Designing a minibinder against peptidyl-Lys metalloendopeptidase

The target, from Thanatephorus cucumeris: MIITAAFILSSALLALANRSLSLKVATLSANITDVDNFHVSATVYNTGSETLRLLRDPRSPLSNLATETFGIVNDKGTRAEFSGVKVRYSPQAVVKAGRPESFVELEPGESVTVEHDLAGVYNLTLTGIGAYTIDAANLFRIIEANGTRLLFFLCVCGTKI

The starting binder: DDDDVLMELIFEFKDDGEEYELKIILIMDGNGLKAKAYADNDFKYDFDVDTEKLKVKTDDKEVKKKVEKFIKKVKKFIKLLR

In silico complex, binder last:
């Protein structure tokens, strides 16, 4: 009796912890020495126990479209001006279309890295060469059988440029 | 009504001192992914993303030439949906 109840409770707790993602943002260099050469990598890890199917949402680091996916601030607190592409996105229509290119599937412990060329996407001329703090959009959409579900994740690193 | 709009891309740019807005709409239909382009000055484009071919629907050669230049800039972004 008691052993059976404990097993059932344990199964419920595992189900609640099945989905988890972690985001890491990094550059190849700690400092930007050329405002026209600015590259950032974003790595999304499946830190949960369930295989996840994610949208490559253009407003997330999973897409390398030149959208306002990053916040870029110099060492004086000045935000770099965004000069890229504005986007509207229909998750429901994308799921309906079912194109494989619109998704990434991560098994537990898997990760995916997306390279972003941010030169020309953010105006670094006024903020200049130096150290920067970079934050990324950390909202990801997981696909379920009958819809799209949002999952919130914290950015686990900032990069000084 | 069976065409689904997946994504709308909006580009703002200057050319010869004038400001323009180019809107690209990505649509899924029965033949695959298509893009339709709209600009403030009333021209429209169709192109097949998978083949990267551009179809510019205008009789004005100067407008066609200028717009095809802008569409080449967005081809890279559209390829990311493949």

The site centres on a target strand, K86 to S90, which pairs with the binder's first strand. Nearby target loops present N64, L65, V85 and R99 to the binder's helix and loops. Every structure and outcome here comes from computer prediction, and nothing is measured in the laboratory.

Step 1. We change M to D at position 28 and L to E at position 80. Predicted affinity is much higher. In a binder loop, D28 keeps methionine's contact with target A97 and adds a salt bridge to R99. On the helix, E80 trades leucine's contact with target L65 for a hydrogen bond to N64. Both plausibly suit their polar neighbours, and we carry both forward.

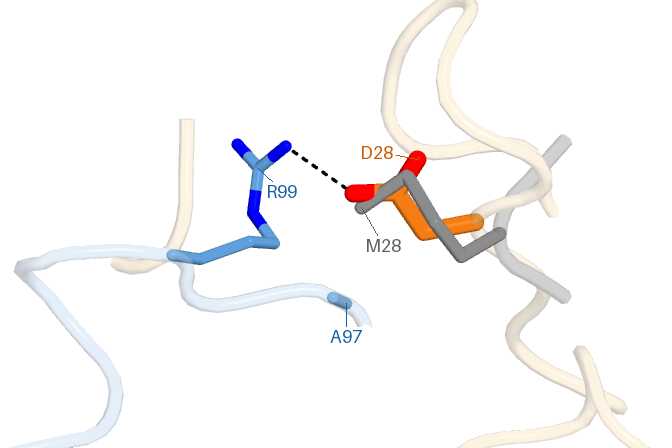
M to D at position 28 beside target A97 and R99, with the old side chain gray, the new orange and target residues blue. Only one of the repeated predictions is pictured each time, with dashes for its possible hydrogen bonds; the text goes by what most predictions agree on, which may be fewer bonds.

Step 2. Next come V to G at position 5, I to Y at 10, D to S at 28 and F to M at 77. The modelled interaction gets much weaker. Binder Y10 still pairs with target K86, but S28 cannot keep the R99 salt bridge, and binder E12 loses its bridge to K86. Those losses may matter, though no single change is isolated.

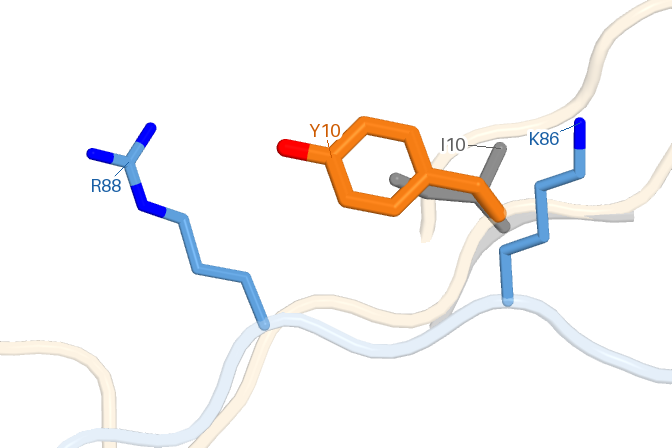
I to Y at position 10, with target K86 and R88.

Step 3. We try E to D at position 12 and L to K at 81. The design is less likely to bind, by the model. The shorter D12 no longer reaches target K86. At the helix end, K81 gives up leucine's contact with target E101 and its backbone hydrogen bond to R99.

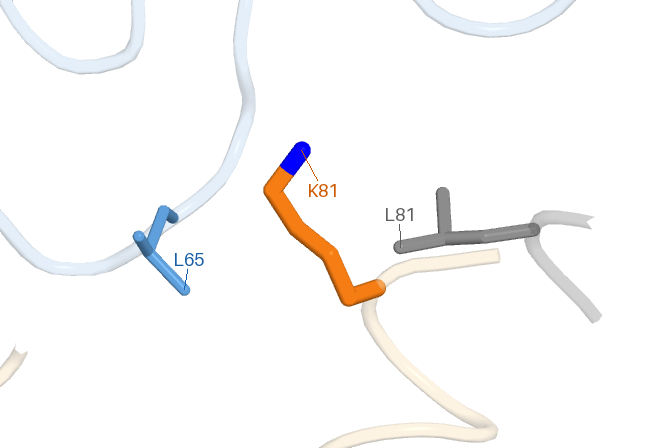
L to K at position 81 with target L65, the old binder overlaid on the new pose.

Step 4. Now we change M to I at position 7, F to Y at 11, E to T at 12 and F to M at 77. We expect a much weaker binder. Y11 gains contact with target G84 and V85, but I7 loses P58 and T12 loses the K86 salt bridge. Branched isoleucine may lack methionine's reach.

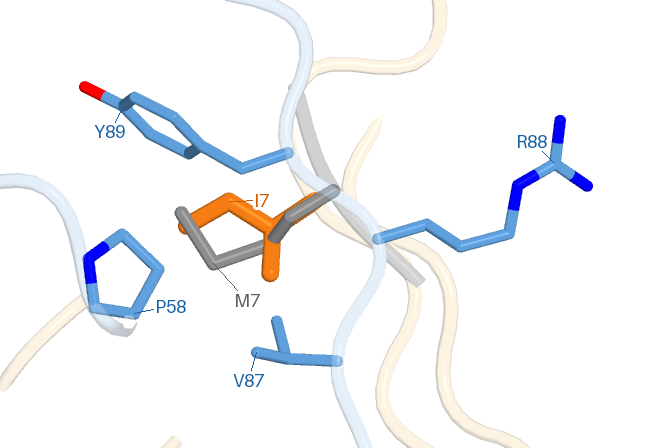
M to I at position 7, with target P58, V87, R88 and Y89.

Step 5. A single change, L to V at position 81, is predicted to impair binding. Valine only grazes target E101 and S102, and the backbone hydrogen bond to R99 disappears. Leucine's length and shape probably help seat the helix end.

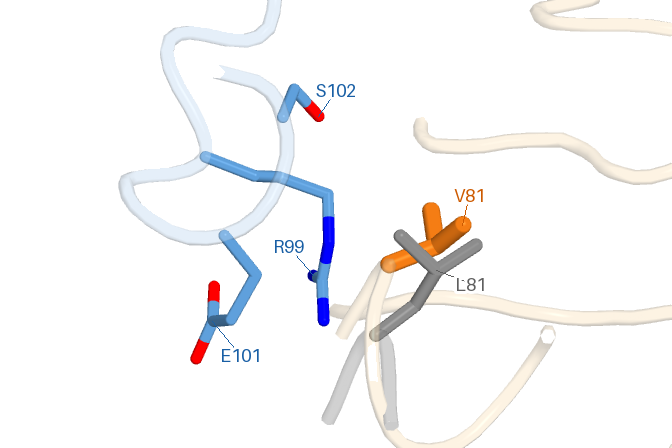
L to V at position 81, near target R99, E101 and S102.

Step 6. We change V to T at position 5, L to I at 9, F to Y at 11 and K to Q at 73. The modelled interaction gets stronger. On the strand, I9 shifts from target V87 to V85, which Y11 also contacts. On the helix, Q73 meets target L65 and hydrogen-bonds to the A66 backbone, where lysine made little contact. T5 stays peripheral. All four enter the best design so far, their separate contributions unknown.

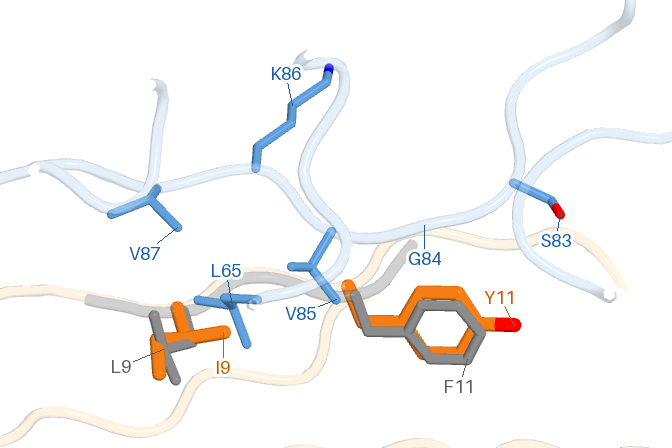
L to I at position 9 and F to Y at 11, with target L65 and S83 through V87.

Step 7. Here we make L to Q at position 33, F to L at 70, E to K at 80 and R to E at 82. Predicted affinity is lower. Q33 gains contact with target R99, while L70 and K80 still reach V85 and N64 respectively. However, binder Q73 loses L65 and A66, suggesting that the helix sits differently.

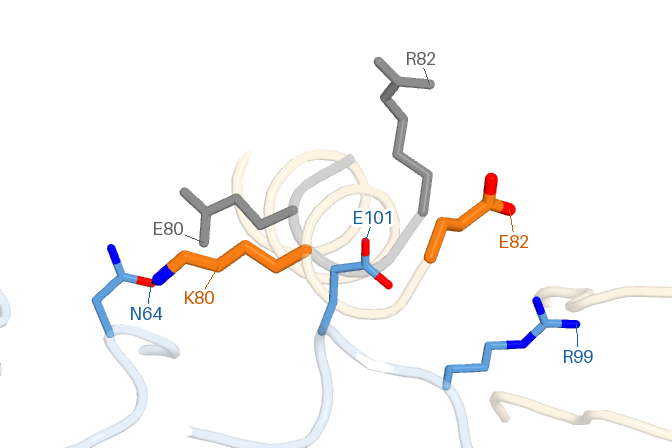
E to K at position 80 and R to E at 82, with target N64, R99 and E101.

Step 8. We change F to A at position 77, which is predicted to improve binding. Alanine still touches target L65. Binder M7 gains V87, Q73 gains V85, and K76 hydrogen-bonds to N64, while E80 loses a bond there and I9 and Q73 leave L65. Removing the ring may let the helix settle more comfortably. A77 joins the best design so far.

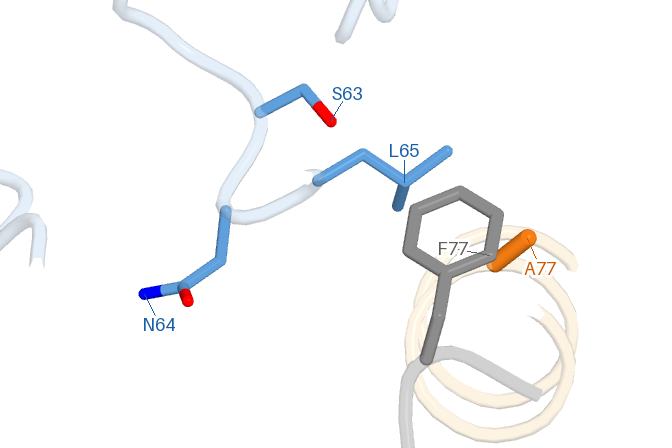
F to A at position 77, facing target S63, N64 and L65.

Step 9. With I to V at position 10 and E to I at 12, predicted affinity is about the same. V10 keeps the backbone pairing with target K86, while I12 loses the salt bridge. That bridge therefore looks dispensable here. We keep neither change.

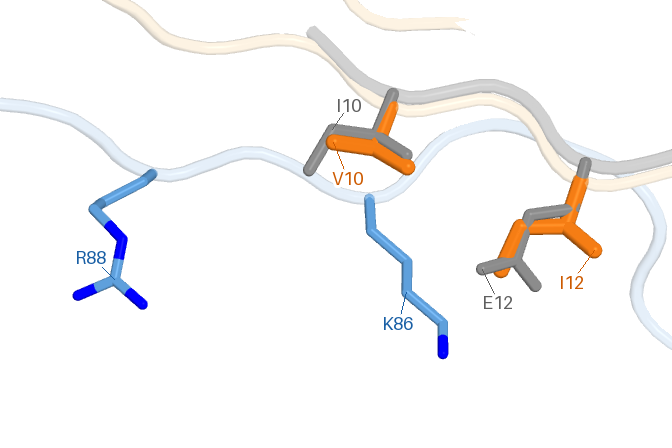
I to V at position 10 and E to I at 12, with target K86 and R88.

Step 10. We try E to M at position 8, I to D at 9, Q to W at 73 and A to L at 77. The design is far less likely to bind, by the model, which cannot place it reliably. Without contacts to read, we can only suspect that a charge beside hydrophobic target V85, or extra bulk on the helix, fits badly.

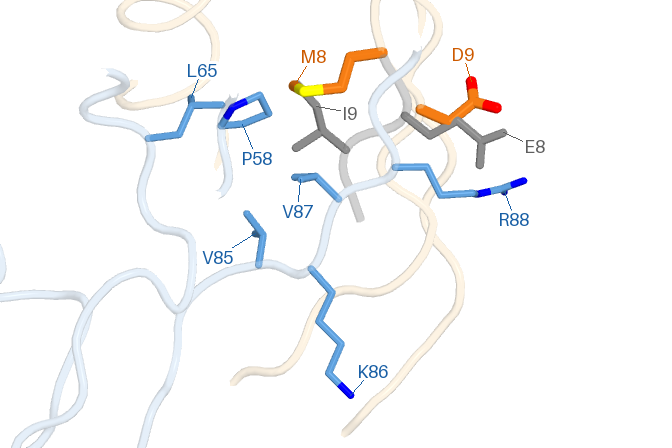
E to M at position 8 and I to D at 9, with target P58, L65 and V85 through R88.

Step 11. Next are L to F at position 6, E to F at 8, K to H at 79 and E to R at 80. Predicted affinity is much lower. The binder shifts, F6 loses target A93 and V94, and F8 cannot form the R88 salt bridge. In the best design so far, E80 touches target R56 and hydrogen-bonds with S63, N64 and S102, whereas R80 only rests against N64. A positive charge may be unwelcome near R56.

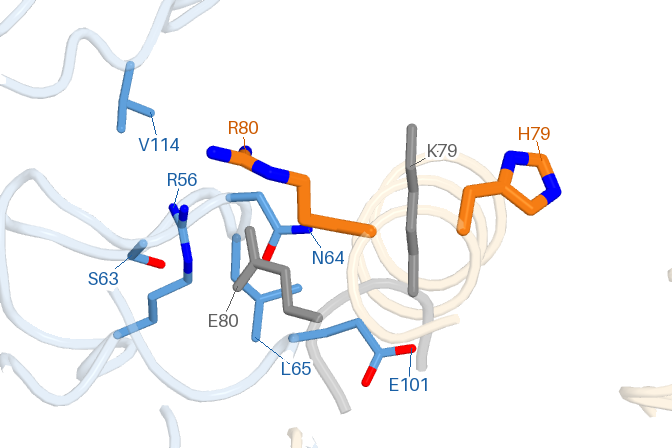
E to R at position 80 and K to H at 79, with target R56, S63, N64, L65, E101 and V114.

Step 12. We change M to Y at position 7, and the modelled interaction is essentially unchanged. Tyrosine keeps target P58 and Y89 and exchanges V87 for L65. This patch apparently accepts either long side chain. Methionine stays.

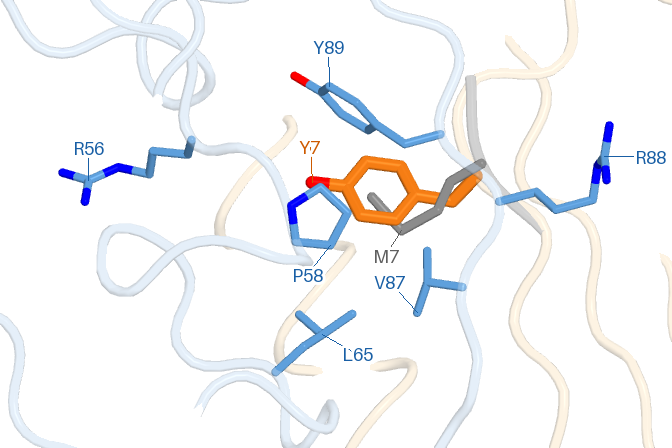
M to Y at position 7, among target R56, P58, L65, V87, R88 and Y89.

Step 13. With F to Q at position 70, we expect a weaker binder. Phenylalanine only brushes target V85, and glutamine makes no lasting contact. Yet binder K69, K76 and E80 lose hydrogen bonds to G120, N64 and S102 respectively, so the ring may help position the whole helix.

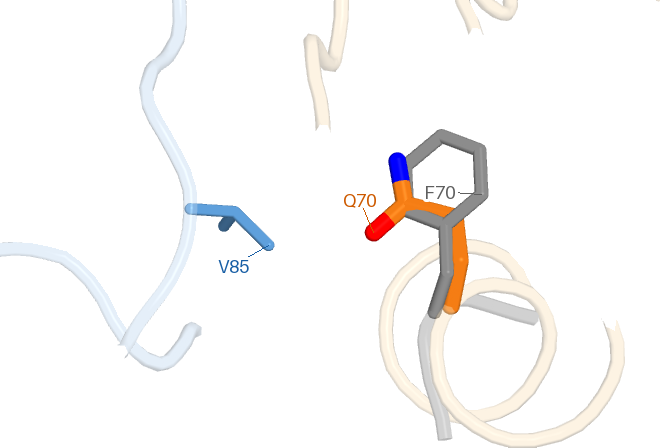
F to Q at position 70, near target V85.

Step 14. We change D to S at position 4, E to Y at 8, I to M at 9 and L to Q at 81. This is predicted to impair binding. S4 and Y8 lose salt bridges to target K96 and R88, while M9 still meets V85. Q81 bonds to S102 in place of R99. Several losses could contribute.

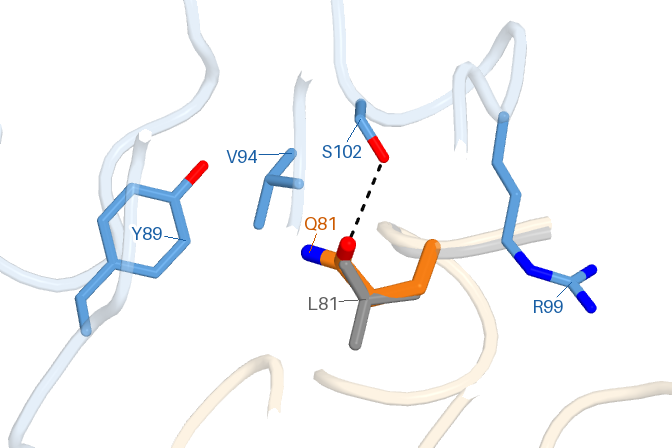
L to Q at position 81, with target Y89, V94, R99 and S102.

Step 15. Changing E to R at position 8 leaves predicted affinity about level. A salt bridge to target R88 becomes a close pair of like charges, but the backbone hydrogen bonding survives. Strand pairing seems to matter more than charge here. We retain E8.

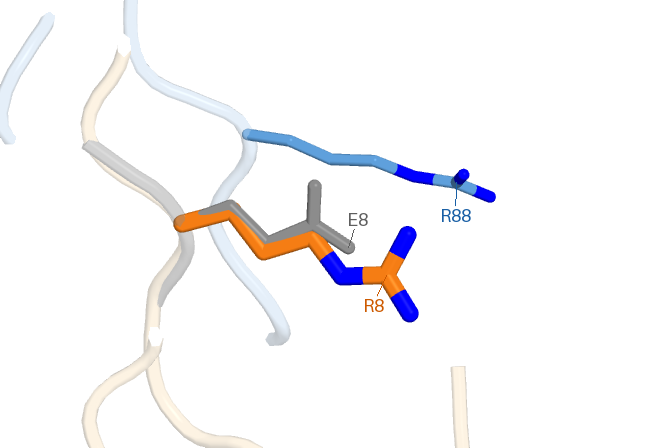
E to R at position 8, beside target R88.

Step 16. We change K to P at position 79, and the modelled interaction gets weaker. Proline makes closer contact with target E101, but binder M7 loses P58 and V87, and K69 loses its bond to G120. Lacking a backbone NH, proline probably distorts the helix.

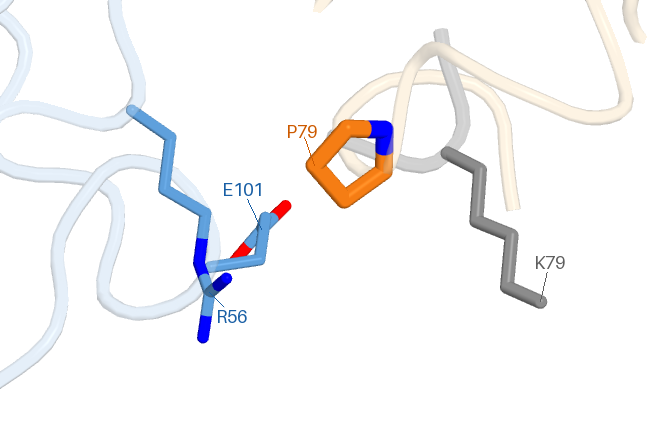
K to P at position 79, with target R56 and E101.

The best design overall comes from step 8 and includes the changes from steps 1 and 6. It is expected to be a much stronger binder than the start, with a confidently modelled interface.

Its sequence: DDDDTLMEIIYEFKDDGEEYELKIILIDDGNGLKAKAYADNDFKYDFDVDTEKLKVKTDDKEVKKKVEKFIKQVKKAIKELR

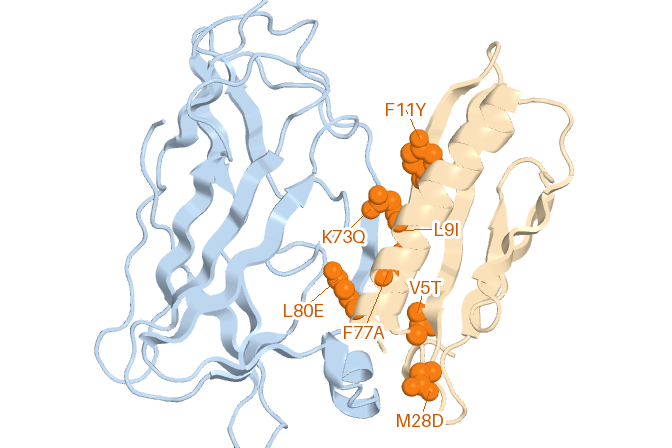
The final complex, with the target pale blue, the binder pale orange and changed side chains as orange spheres.

What does this target want? The predictions favor a strand whose positions 6, 8 and 10 pair with the backbone of target S90, R88 and K86. They favor a long, largely nonpolar side chain at binder position 7, against target P58 and Y89, with I9 and Y11 covering V85. Salt bridges from positions 8 and 12 appear optional.

Beyond the strand, they favor acidic residues at binder positions 28, facing target R99, and 80, near R56 and S63, along with Q73 at the A66 backbone, though these arrive in groups. Single changes support a small residue at 77, against target L65, phenylalanine at 70 and leucine at 81. The predictions argue against glutamine at 70, valine at 81 and proline at 79, and, less certainly, against a charge at 9 or a basic residue at 80.